# Fitting a nanobody to a sulfotransferase domain-containing protein

The target is a sulfotransferase domain-containing protein from Reichenbachiella sp. 5M10, and this sequence may be one domain of it: MKKTRKHKKKTFVIGLNKTGTTTIEHALNEFGFVLGDQVIAQRLTDQLLKSKTILRLYCLTGEAFQDVPFSLPDFYKTLDSLYPDSKFILSIRDNPDQWFKSLVSFHSKLWGNGHTPSYHQLKELNWIRRGYALRILQKSYGEKLYDSTTYKEVYERHIEEVTNHFKNAPEKLLIINVSERDSYKQLCDFLGEVPLRETFKWKNKTSNTTAWQKHR

The starting binder is a nanobody (VHH) of 123 residues: QVQLVESGGGLVQAGGSLRLSCAASGADLIAYVVTWFRQAPGKEREFVAAVWMIDGRTTYLPSVKGRFTISRDNAKNTVYLQMSSLKPEDTAVYYCGGRRIPSSKDESSYRYWGQGTQVTVSS

Predicted structure:
Amino acid sequence: MKKTRKHKKKTFVIGLNKTGTTTIEHALNEFGFVLGDQVIAQRLTDQLLKSKTILRLYCLTGEAFQDVPFSLPDFYKTLDSLYPDSKFILSIRDNPDQWFKSLVSFHSKLWGNGHTPSYHQLKELNWIRRGYALRILQKSYGEKLYDSTTYKEVYERHIEEVTNHFKNAPEKLLIINVSERDSYKQLCDFLGEVPLRETFKWKNKTSNTTAWQKHR
Amino acid sequence: QVQLVESGGGLVQAGGSLRLSCAASGADLIAYVVTWFRQAPGKEREFVAAVWMIDGRTTYLPSVKGRFTISRDNAKNTVYLQMSSLKPEDTAVYYCGGRRIPSSKDESSYRYWGQGTQVTVSS
């Protein structure tokens, strides 16, 4: 029963930002998963990364989790250790170039006034807390902000390392590109859910950016 | 550093069956999609079937779906193409290639290629 699994079995969306995690989140909500509060998770990022006790207490409030800190490289190892019976969803794009362009485009609209955000713009940005976006980008991708080579290397490495981590338990991992025709069915089969429709409801969204801004 | 070697080709009568193998050496392909292509004389290389090494999901060229089955054995680092109900138009050199997840599905994204194995289907 879903109620009994709330404390032990979780679903973690561990794809990097701009890999379709919002589309997956909406589908999880539609299936009735209790979603973790993402604003709280982002406010608690440092504590969740450092303290297993705080992480366990936060995860008691939900069944499925996505975005920071769950989307950060390497954190899935801690999550798998704490919740070994859980399922992991690695969302991806068509290729690293497409992903990187999408990331830069999105951040330019949100934080860069139509241009790639500068160090100073990110340092002074008071979103979640002052400098939070800068800190997360540097933690995820290193000091060279929006460096195409470095960002794509992190993206590729994340996918390779996740795949290797689950190679002896592949049933715990779904690698999914939400823009592919069969992806909704793949998610339903992975979760053991009956499909409600043929494809993702939010597959062709642009309004999700506006909703994302309101909650952050 | 990865080598792919195809085997199992040959001459077969129409309606017959063959099993192709693509054996990998040098590295683990768990994070790869392994794909069979074919090329008939004077024609461009054509996608036939693909398998994701991590979870076994598959994709097929529509004209071979139901007749061909792709599978993998991760312990042997090997991919198979079981071909049934063969037709003369299936005559081609069959190649296996490997691409990383995630990469473009274009042929240019394939990092490793085998040398090919000839399949000839007589009428």

Residues are numbered sequentially along each chain, without an antibody numbering scheme. All structures and binding changes here are computed predictions, with no measurement to confirm them.

The site runs along a target helix bearing Tyr155, Glu156, Ile159, Glu160, Thr163 and Asn164. Around it lie the stretch from Ile92 to Pro96, Lys167 and Pro170, a strand carrying Ile175, and an acidic loop with Glu180 and Asp182.

The nanobody meets this surface with its three binding loops, the CDRs. At the start, CDR1 rests against target Thr163 and Lys167, while CDR2 reaches Thr163, Pro170, Ile175 and Gln186. CDR3 covers target Ile92, Tyr155 and Ile159 and forms salt bridges to Glu160 and Glu180. Every mutation is in the nanobody, and each mutant is built on and compared with the current lead, the best design so far.

## CDR1 and the end of the target helix

The predicted effect of Ala31Thr on binding, judged against the starting design, is an improvement. In CDR1, Ala31 touches only target Thr163, whereas threonine also reaches Asn164. Its added methyl and hydroxyl groups plausibly suit this partly polar surface. Elsewhere, binder Ile54 gains contact with target Lys167 and binder Arg100 forms a salt bridge to target Glu156, while binder Ile30 loses touch with target Thr163. This mutant becomes the current lead.

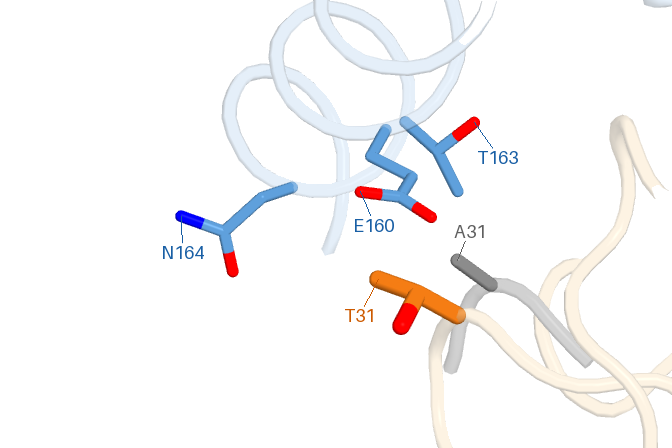
Ala31Thr is shown with the old side chain in gray, the new one in orange, and target Glu160, Thr163 and Asn164 in blue. In every panel, a dashed line is a polar contact in that particular model; the text counts only contacts that most of the models share.

For Ile30Val, the computed binding verdict is favorable. Both side chains lie against target Lys167, whose long hydrocarbon stem can accommodate a nonpolar neighbor. Valine keeps that contact with one carbon fewer, though the contacts do not reveal why it does better. Val30 is carried forward.

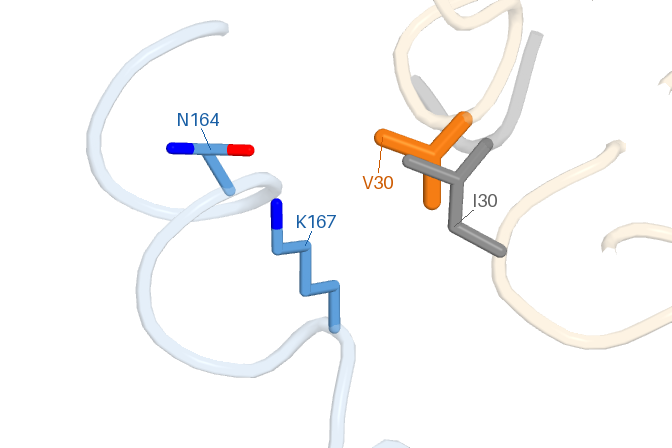
Ile30Val is shown beside target Asn164 and Lys167.

## CDR2 and CDR3 across the helix, strand and loops

With Trp52Tyr/Ser103Ala, the model expects binding to fall sharply. In the current lead, Trp52 of CDR2 rests on target Ile175, and Ser103 of CDR3 grazes target Asp94, Asn95 and Pro96. The mutant cannot be placed reliably on the target, so its contacts are unknown. The smaller ring, the lost serine hydroxyl or both could be responsible, and neither mutation is kept.

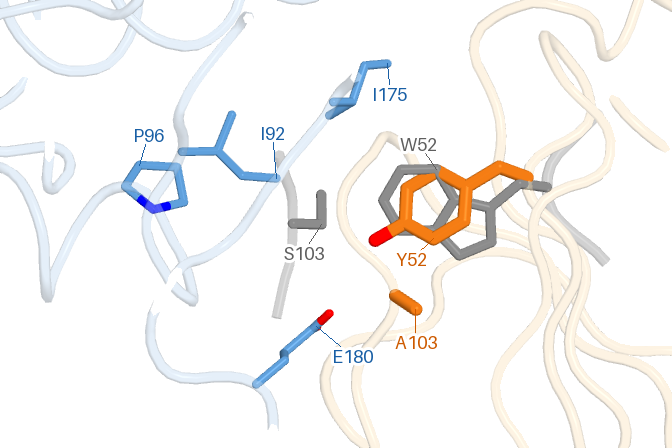
Trp52Tyr/Ser103Ala is shown with target Ile92, Pro96, Ile175 and Glu180.

Next to the current lead, Trp52Tyr/Lys105Arg is predicted to bind far worse. Lys105 in CDR3 forms a salt bridge with target Glu180, which arginine could in principle preserve, but again no dependable complex emerges. Suspicion falls on Trp52Tyr, shared with the previous mutant, although it has not been tested alone. The lead stands.

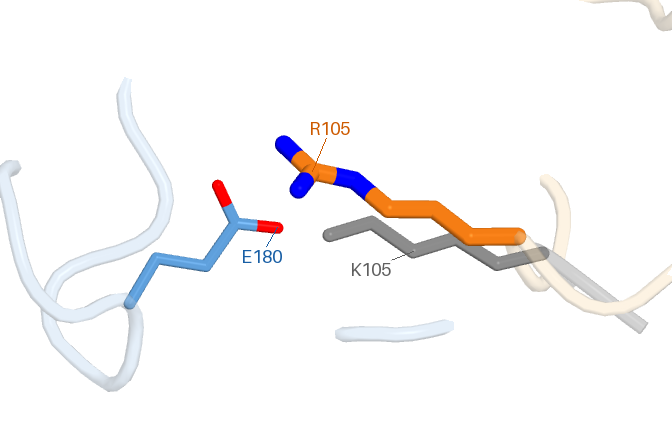
Lys105Arg is laid onto the earlier design's pose, next to target Glu180.

Pro102Ala/Lys105Arg brings an improvement in predicted binding. In CDR3, Pro102 lies against target Tyr155, Glu156 and Ile159, and alanine keeps all but Tyr155. Binder Arg105 maintains the salt bridge to target Glu180, and binder Thr31 gains a hydrogen bond to target Glu160. Removing the proline ring may let the loop settle differently, and arginine offers a broader charged group, but their contributions cannot be separated. Both enter the lead, and the tolerance of Arg105 here adds to the suspicion of Trp52Tyr.

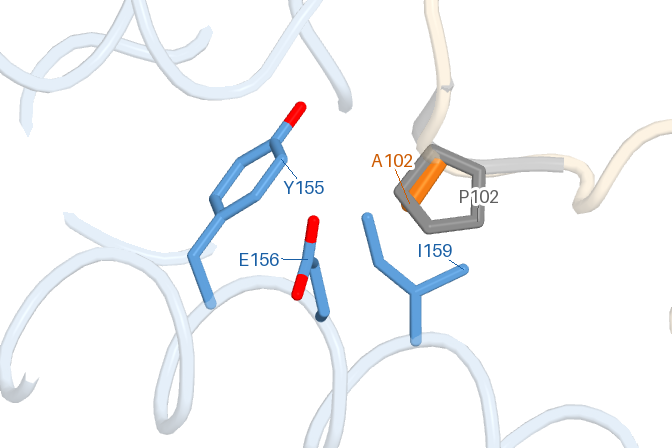
Pro102Ala is shown against target Tyr155, Glu156 and Ile159.

The modelled verdict on Ala102Val/Ser104Thr is strongly unfavorable. Val102 still meets target Glu156 and Ile159, and Thr104 settles against target Asn95, where serine only brushes Asp94 and Asn95. The losses are elsewhere: binder Thr31 gives up its hydrogen bond to target Glu160, and binder Ile101 leaves target Ile159. Branching close to the backbone, at either position, may nudge CDR3 out of place. The pair is dropped.

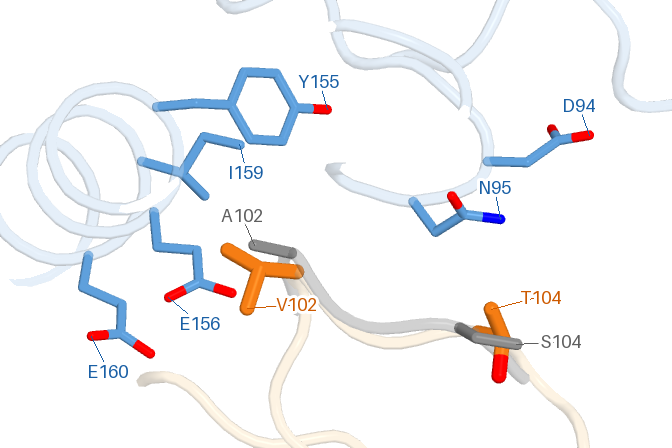
Ala102Val/Ser104Thr is shown with target Asp94, Asn95, Tyr155, Glu156, Ile159 and Glu160.

For Asp55Asn/Thr58Ala, the model expects binding to rise. Neither CDR2 residue has a stable target contact beforehand; afterward Asn55 just grazes target Pro170, and Ala58 still has none. The larger shift is at binder Arg57, which trades its hydrogen bond to the backbone of target Ile175 for salt bridges with Glu180 and Asp182. Binder Trp52 also leaves Ile175. Removing a nearby negative charge may free the arginine to face the acidic loop, though Thr58Ala could contribute too. Both mutations are carried forward.

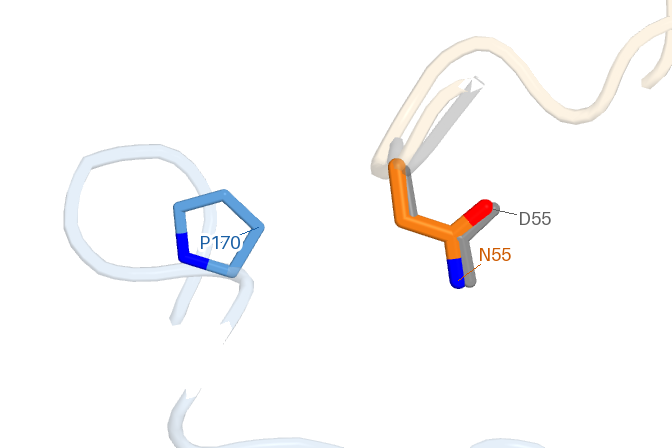
Asp55Asn is shown near target Pro170.

Compared with this new lead, Asn55Tyr/Ser104Asn is predicted to bind much worse. Both positions exchange glancing contacts for hydrogen bonds, Tyr55 to the backbone of target Ile175 and Asn104 to target Asn95, against which it also rests. Binder Asp28 gains a salt bridge to target Lys167, and binder Trp52 returns to Ile175. However, binder Arg57 loses target Glu180, and binder Ala102 loses target Glu156. The new contacts apparently fail to repay what they displace, and the lead is unchanged.

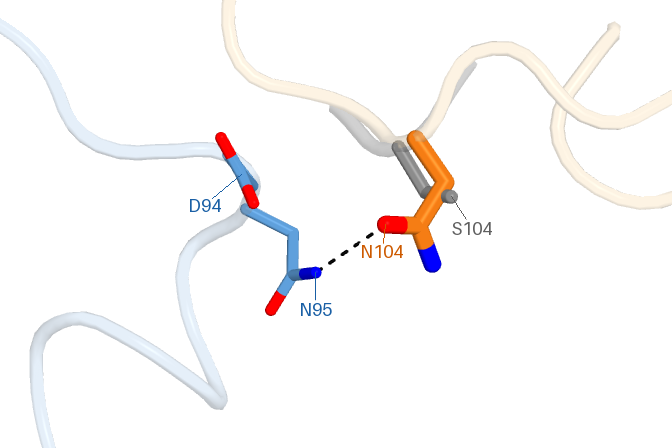
Ser104Asn is shown beside target Asp94 and Asn95.

## The target surface from Glu156 to Lys167

The predicted effect of Val30Asp/Thr31Leu on binding is a large reduction. In the lead's CDR1, Val30 leans on target Lys167, while Thr31 nestles among target Glu160, Thr163 and Asn164 and hydrogen-bonds to the glutamate. The mutant has no trustworthy placement. Leucine's side chain cannot make that hydrogen bond, and aspartate gives up nonpolar surface even though its charge complements lysine. Either could matter, and neither is kept.

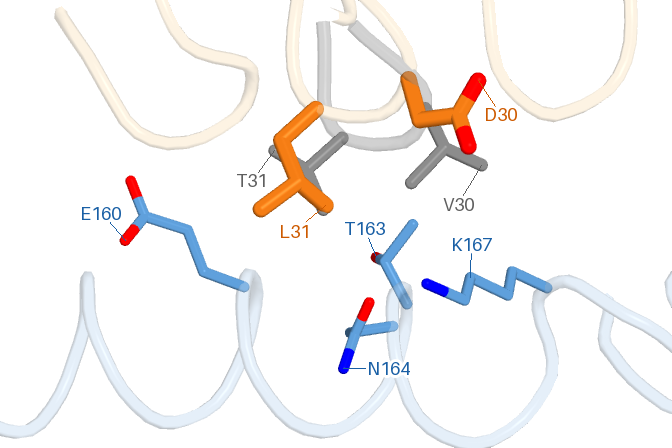
Val30Asp/Thr31Leu is shown with target Glu160, Thr163, Asn164 and Lys167.

Looking at Ile101Val, the computed verdict is unfavorable. Ile101 in CDR3 spans target Ile159 and Ile175, a hydrophobic patch shared by helix and strand. Valine touches the same residues but, being shorter, probably fills the space less completely. Ile101 stays. The same trimming is favored at binder position 30, so the value of a conservative mutation depends on its surroundings.

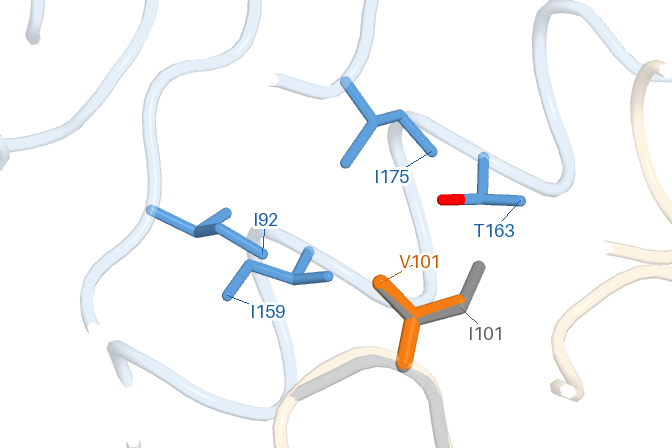
Ile101Val is shown among target Ile92, Ile159, Thr163 and Ile175.

With Ala102Lys, binding is expected to fall steeply. The lead's alanine sits against target Glu156 and Ile159, and the mutant yields no reliable bound arrangement. Lysine might seem attractive beside an acidic helix, but a long charged side chain probably lacks room here. That reading also fits the earlier mutant containing Val102. Alanine is retained.

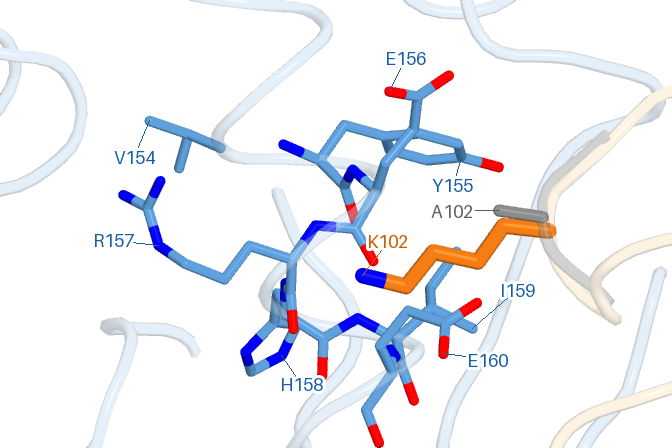
Ala102Lys is laid onto the earlier design's pose, beside target residues Val154 through Glu160.

Next to the current lead, Arg100Trp/Ser104Thr binds worse in the model. Arg100 in CDR3 forms a salt bridge with target Glu160; tryptophan hydrogen-bonds to it instead and spreads over target Pro96, Glu156, Ile159 and Glu160. Thr104 turns serine's light touch into closer contact and a backbone-to-backbone hydrogen bond with target Asp94. Meanwhile, binder Thr31, Ile101 and Ala102 lose target Asn164, Ile159 and Glu156, respectively. The lost charge and disturbed neighbors may outweigh the added surface, and the pair is set aside.

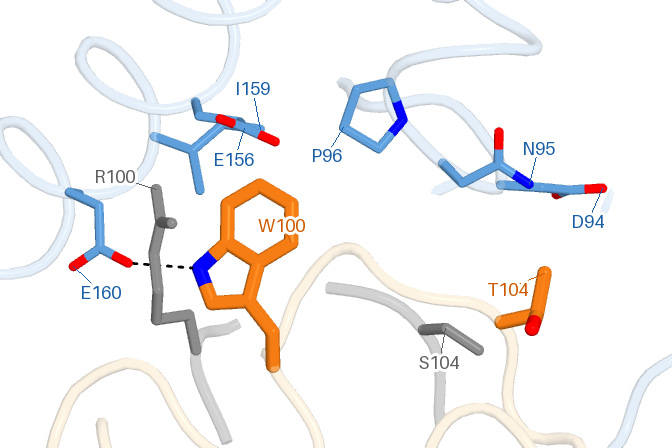
Arg100Trp/Ser104Thr is shown with target Asp94, Asn95, Pro96, Glu156, Ile159 and Glu160.

Arg100Asn causes a large reduction in predicted binding. Asparagine touches and hydrogen-bonds to target Glu160 but cannot form the salt bridge. Binder Arg105 gains packing against target Glu180, while binder Thr31 again loses target Asn164. This single mutation suggests that a neutral hydrogen bond is a poor substitute for arginine's charge and reach. Arg100 remains.

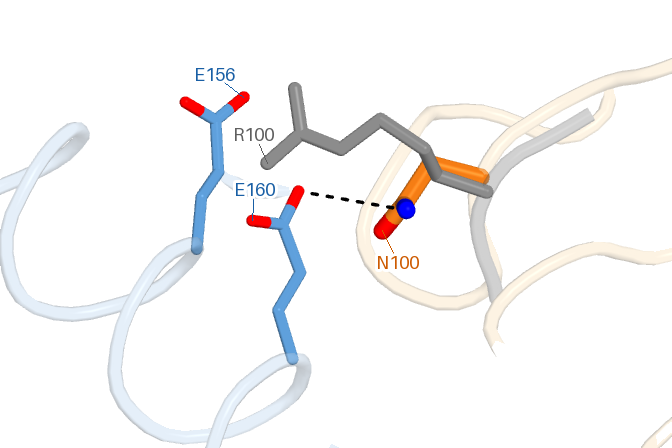
Arg100Asn is shown beside target Glu156 and Glu160.

## Around target Pro96, Pro170 and Ile175

For Ser103Val, the predicted binding verdict is strongly unfavorable. This CDR3 serine only skims target Asp94, Asn95 and Pro96, yet with valine the model cannot settle on a complex. Such light contacts do not explain the loss. Serine's hydroxyl may support the loop's shape or suit its polar surroundings, which would also fit the mutant containing Ala103. Serine stays.

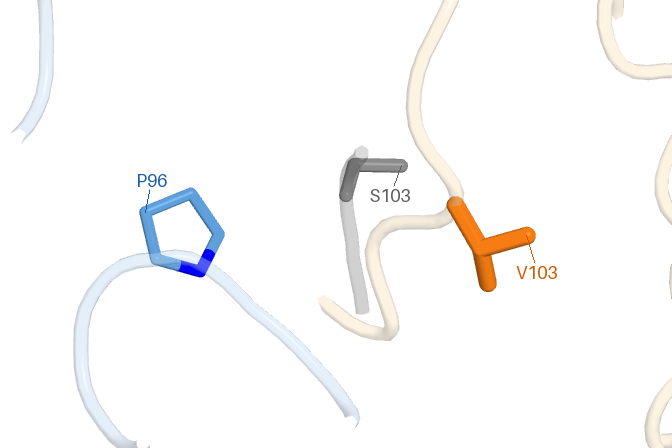
Ser103Val is shown next to target Pro96.

For Ile54Asp/Ser104Lys, the model expects binding to drop a long way. Ile54 in CDR2 lies against target Thr163, Lys167 and Pro170, and binder Ser104 lightly touches target Asp94 and Asn95. The mutant's placement is too uncertain to give new contacts. Burying a carboxylate where a hydrocarbon fits is usually costly, but Lys104 may share the blame. Neither is adopted.

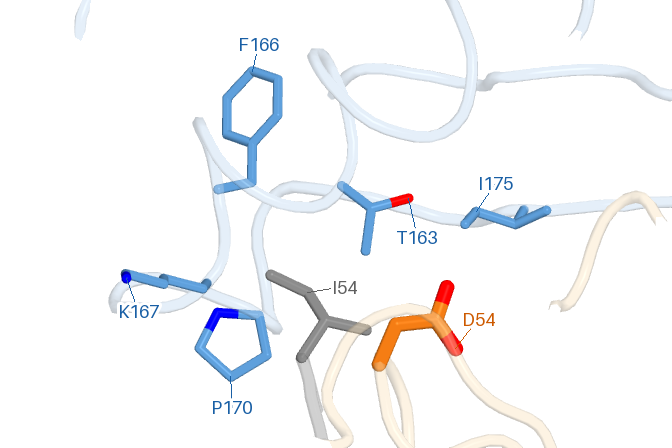
Ile54Asp is shown among target Thr163, Phe166, Lys167, Pro170 and Ile175.

Against the current lead, Asp28Val/Ile54Leu is predicted to bind far worse. Asp28 in CDR1 grazes target Lys167, whereas valine makes no lasting contact. Leu54 keeps isoleucine's partners, target Thr163, Lys167 and Pro170, and binder Arg57 gains a hydrogen bond to target Gln186. These contacts hardly account for the outcome. Weaker attraction to the lysine or leucine's different shape could be involved. The lead holds.

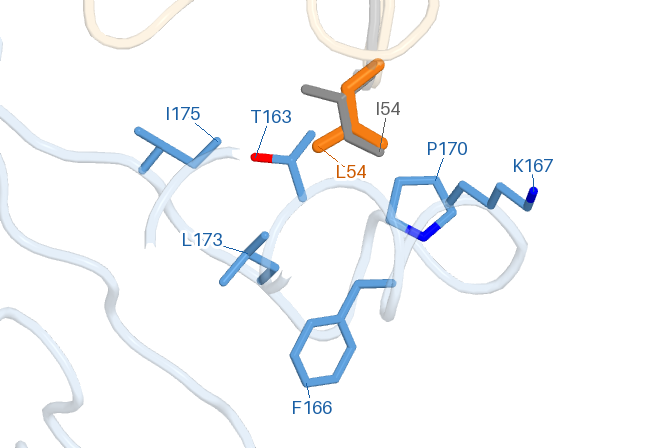
Ile54Leu is shown among target Thr163, Phe166, Lys167, Pro170, Leu173 and Ile175.

The computed effect of Ile101Leu on binding is a reduction. Leucine keeps contact with target Ile175 but loses Ile159. Since the two side chains are isomers, shape is the likely cause. Taken with Ile101Val, this suggests that the patch suits both the length and the branching of isoleucine, which is retained.

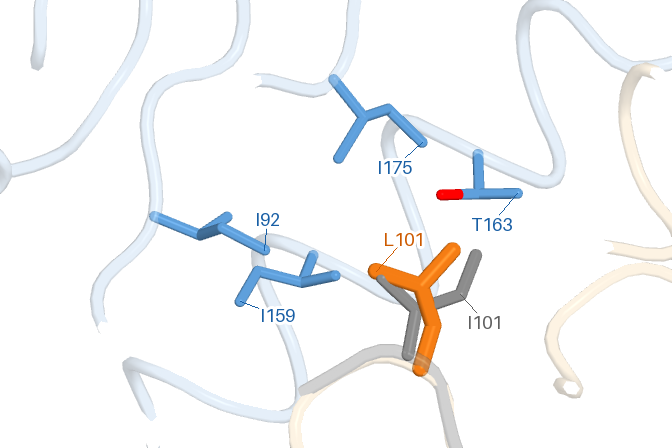
Ile101Leu is shown among target Ile92, Ile159, Thr163 and Ile175.

## The whole interface

The best design overall is Ile30Val/Ala31Thr/Asp55Asn/Thr58Ala/Pro102Ala/Lys105Arg, which has a confidently modelled interface and is predicted to bind far better than the start.

Its sequence is: QVQLVESGGGLVQAGGSLRLSCAASGADLVTYVVTWFRQAPGKEREFVAAVWMINGRATYLPSVKGRFTISRDNAKNTVYLQMSSLKPEDTAVYYCGGRRIASSRDESSYRYWGQGTQVTVSS

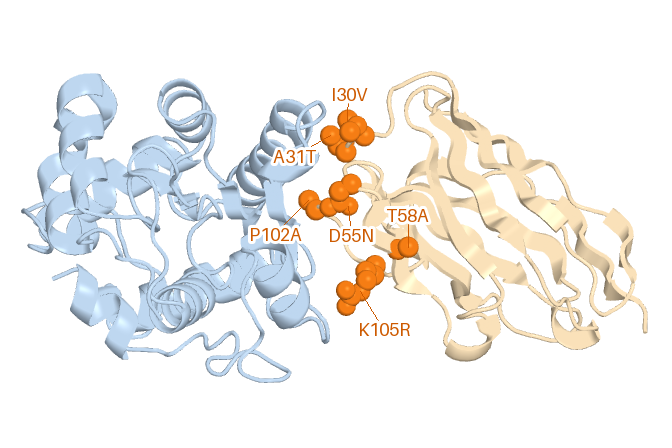
The final complex is shown with the target in pale blue, the binder in pale orange, and side chains that differ from the start as orange spheres.

The predictions favor a binder that combines closely fitted nonpolar side chains with positive charges facing the target's acids. The nonpolar fit comes from binder Ile101 across target Ile159 and Ile175, a small Ala102 against target Glu156 and Ile159, and Ile54 against target Thr163, Lys167 and Pro170. For charge, binder Arg100 pairs with target Glu160, Arg105 with target Glu180, and Arg57 with target Glu180 and Asp182. In CDR1, the model prefers a compact valine at 30 beside target Lys167 and a threonine at 31 that can hydrogen-bond to target Glu160. Asp55Asn/Thr58Ala and Pro102Ala/Lys105Arg are each supported as a pair.

The predictions disfavor removing the binder's charge at 100, shortening or reshaping Ile101, placing a long side chain at 102, and making Ser103 nonpolar. Keeping binder Asp28, Trp52, Ile54 and Ser104 also looks prudent, although that evidence comes only from double mutants. Above all, they favor preserving the fit along the target helix, since mutants that gain contacts near target Asp94 and Asn95 while losing them on the helix are expected to bind worse.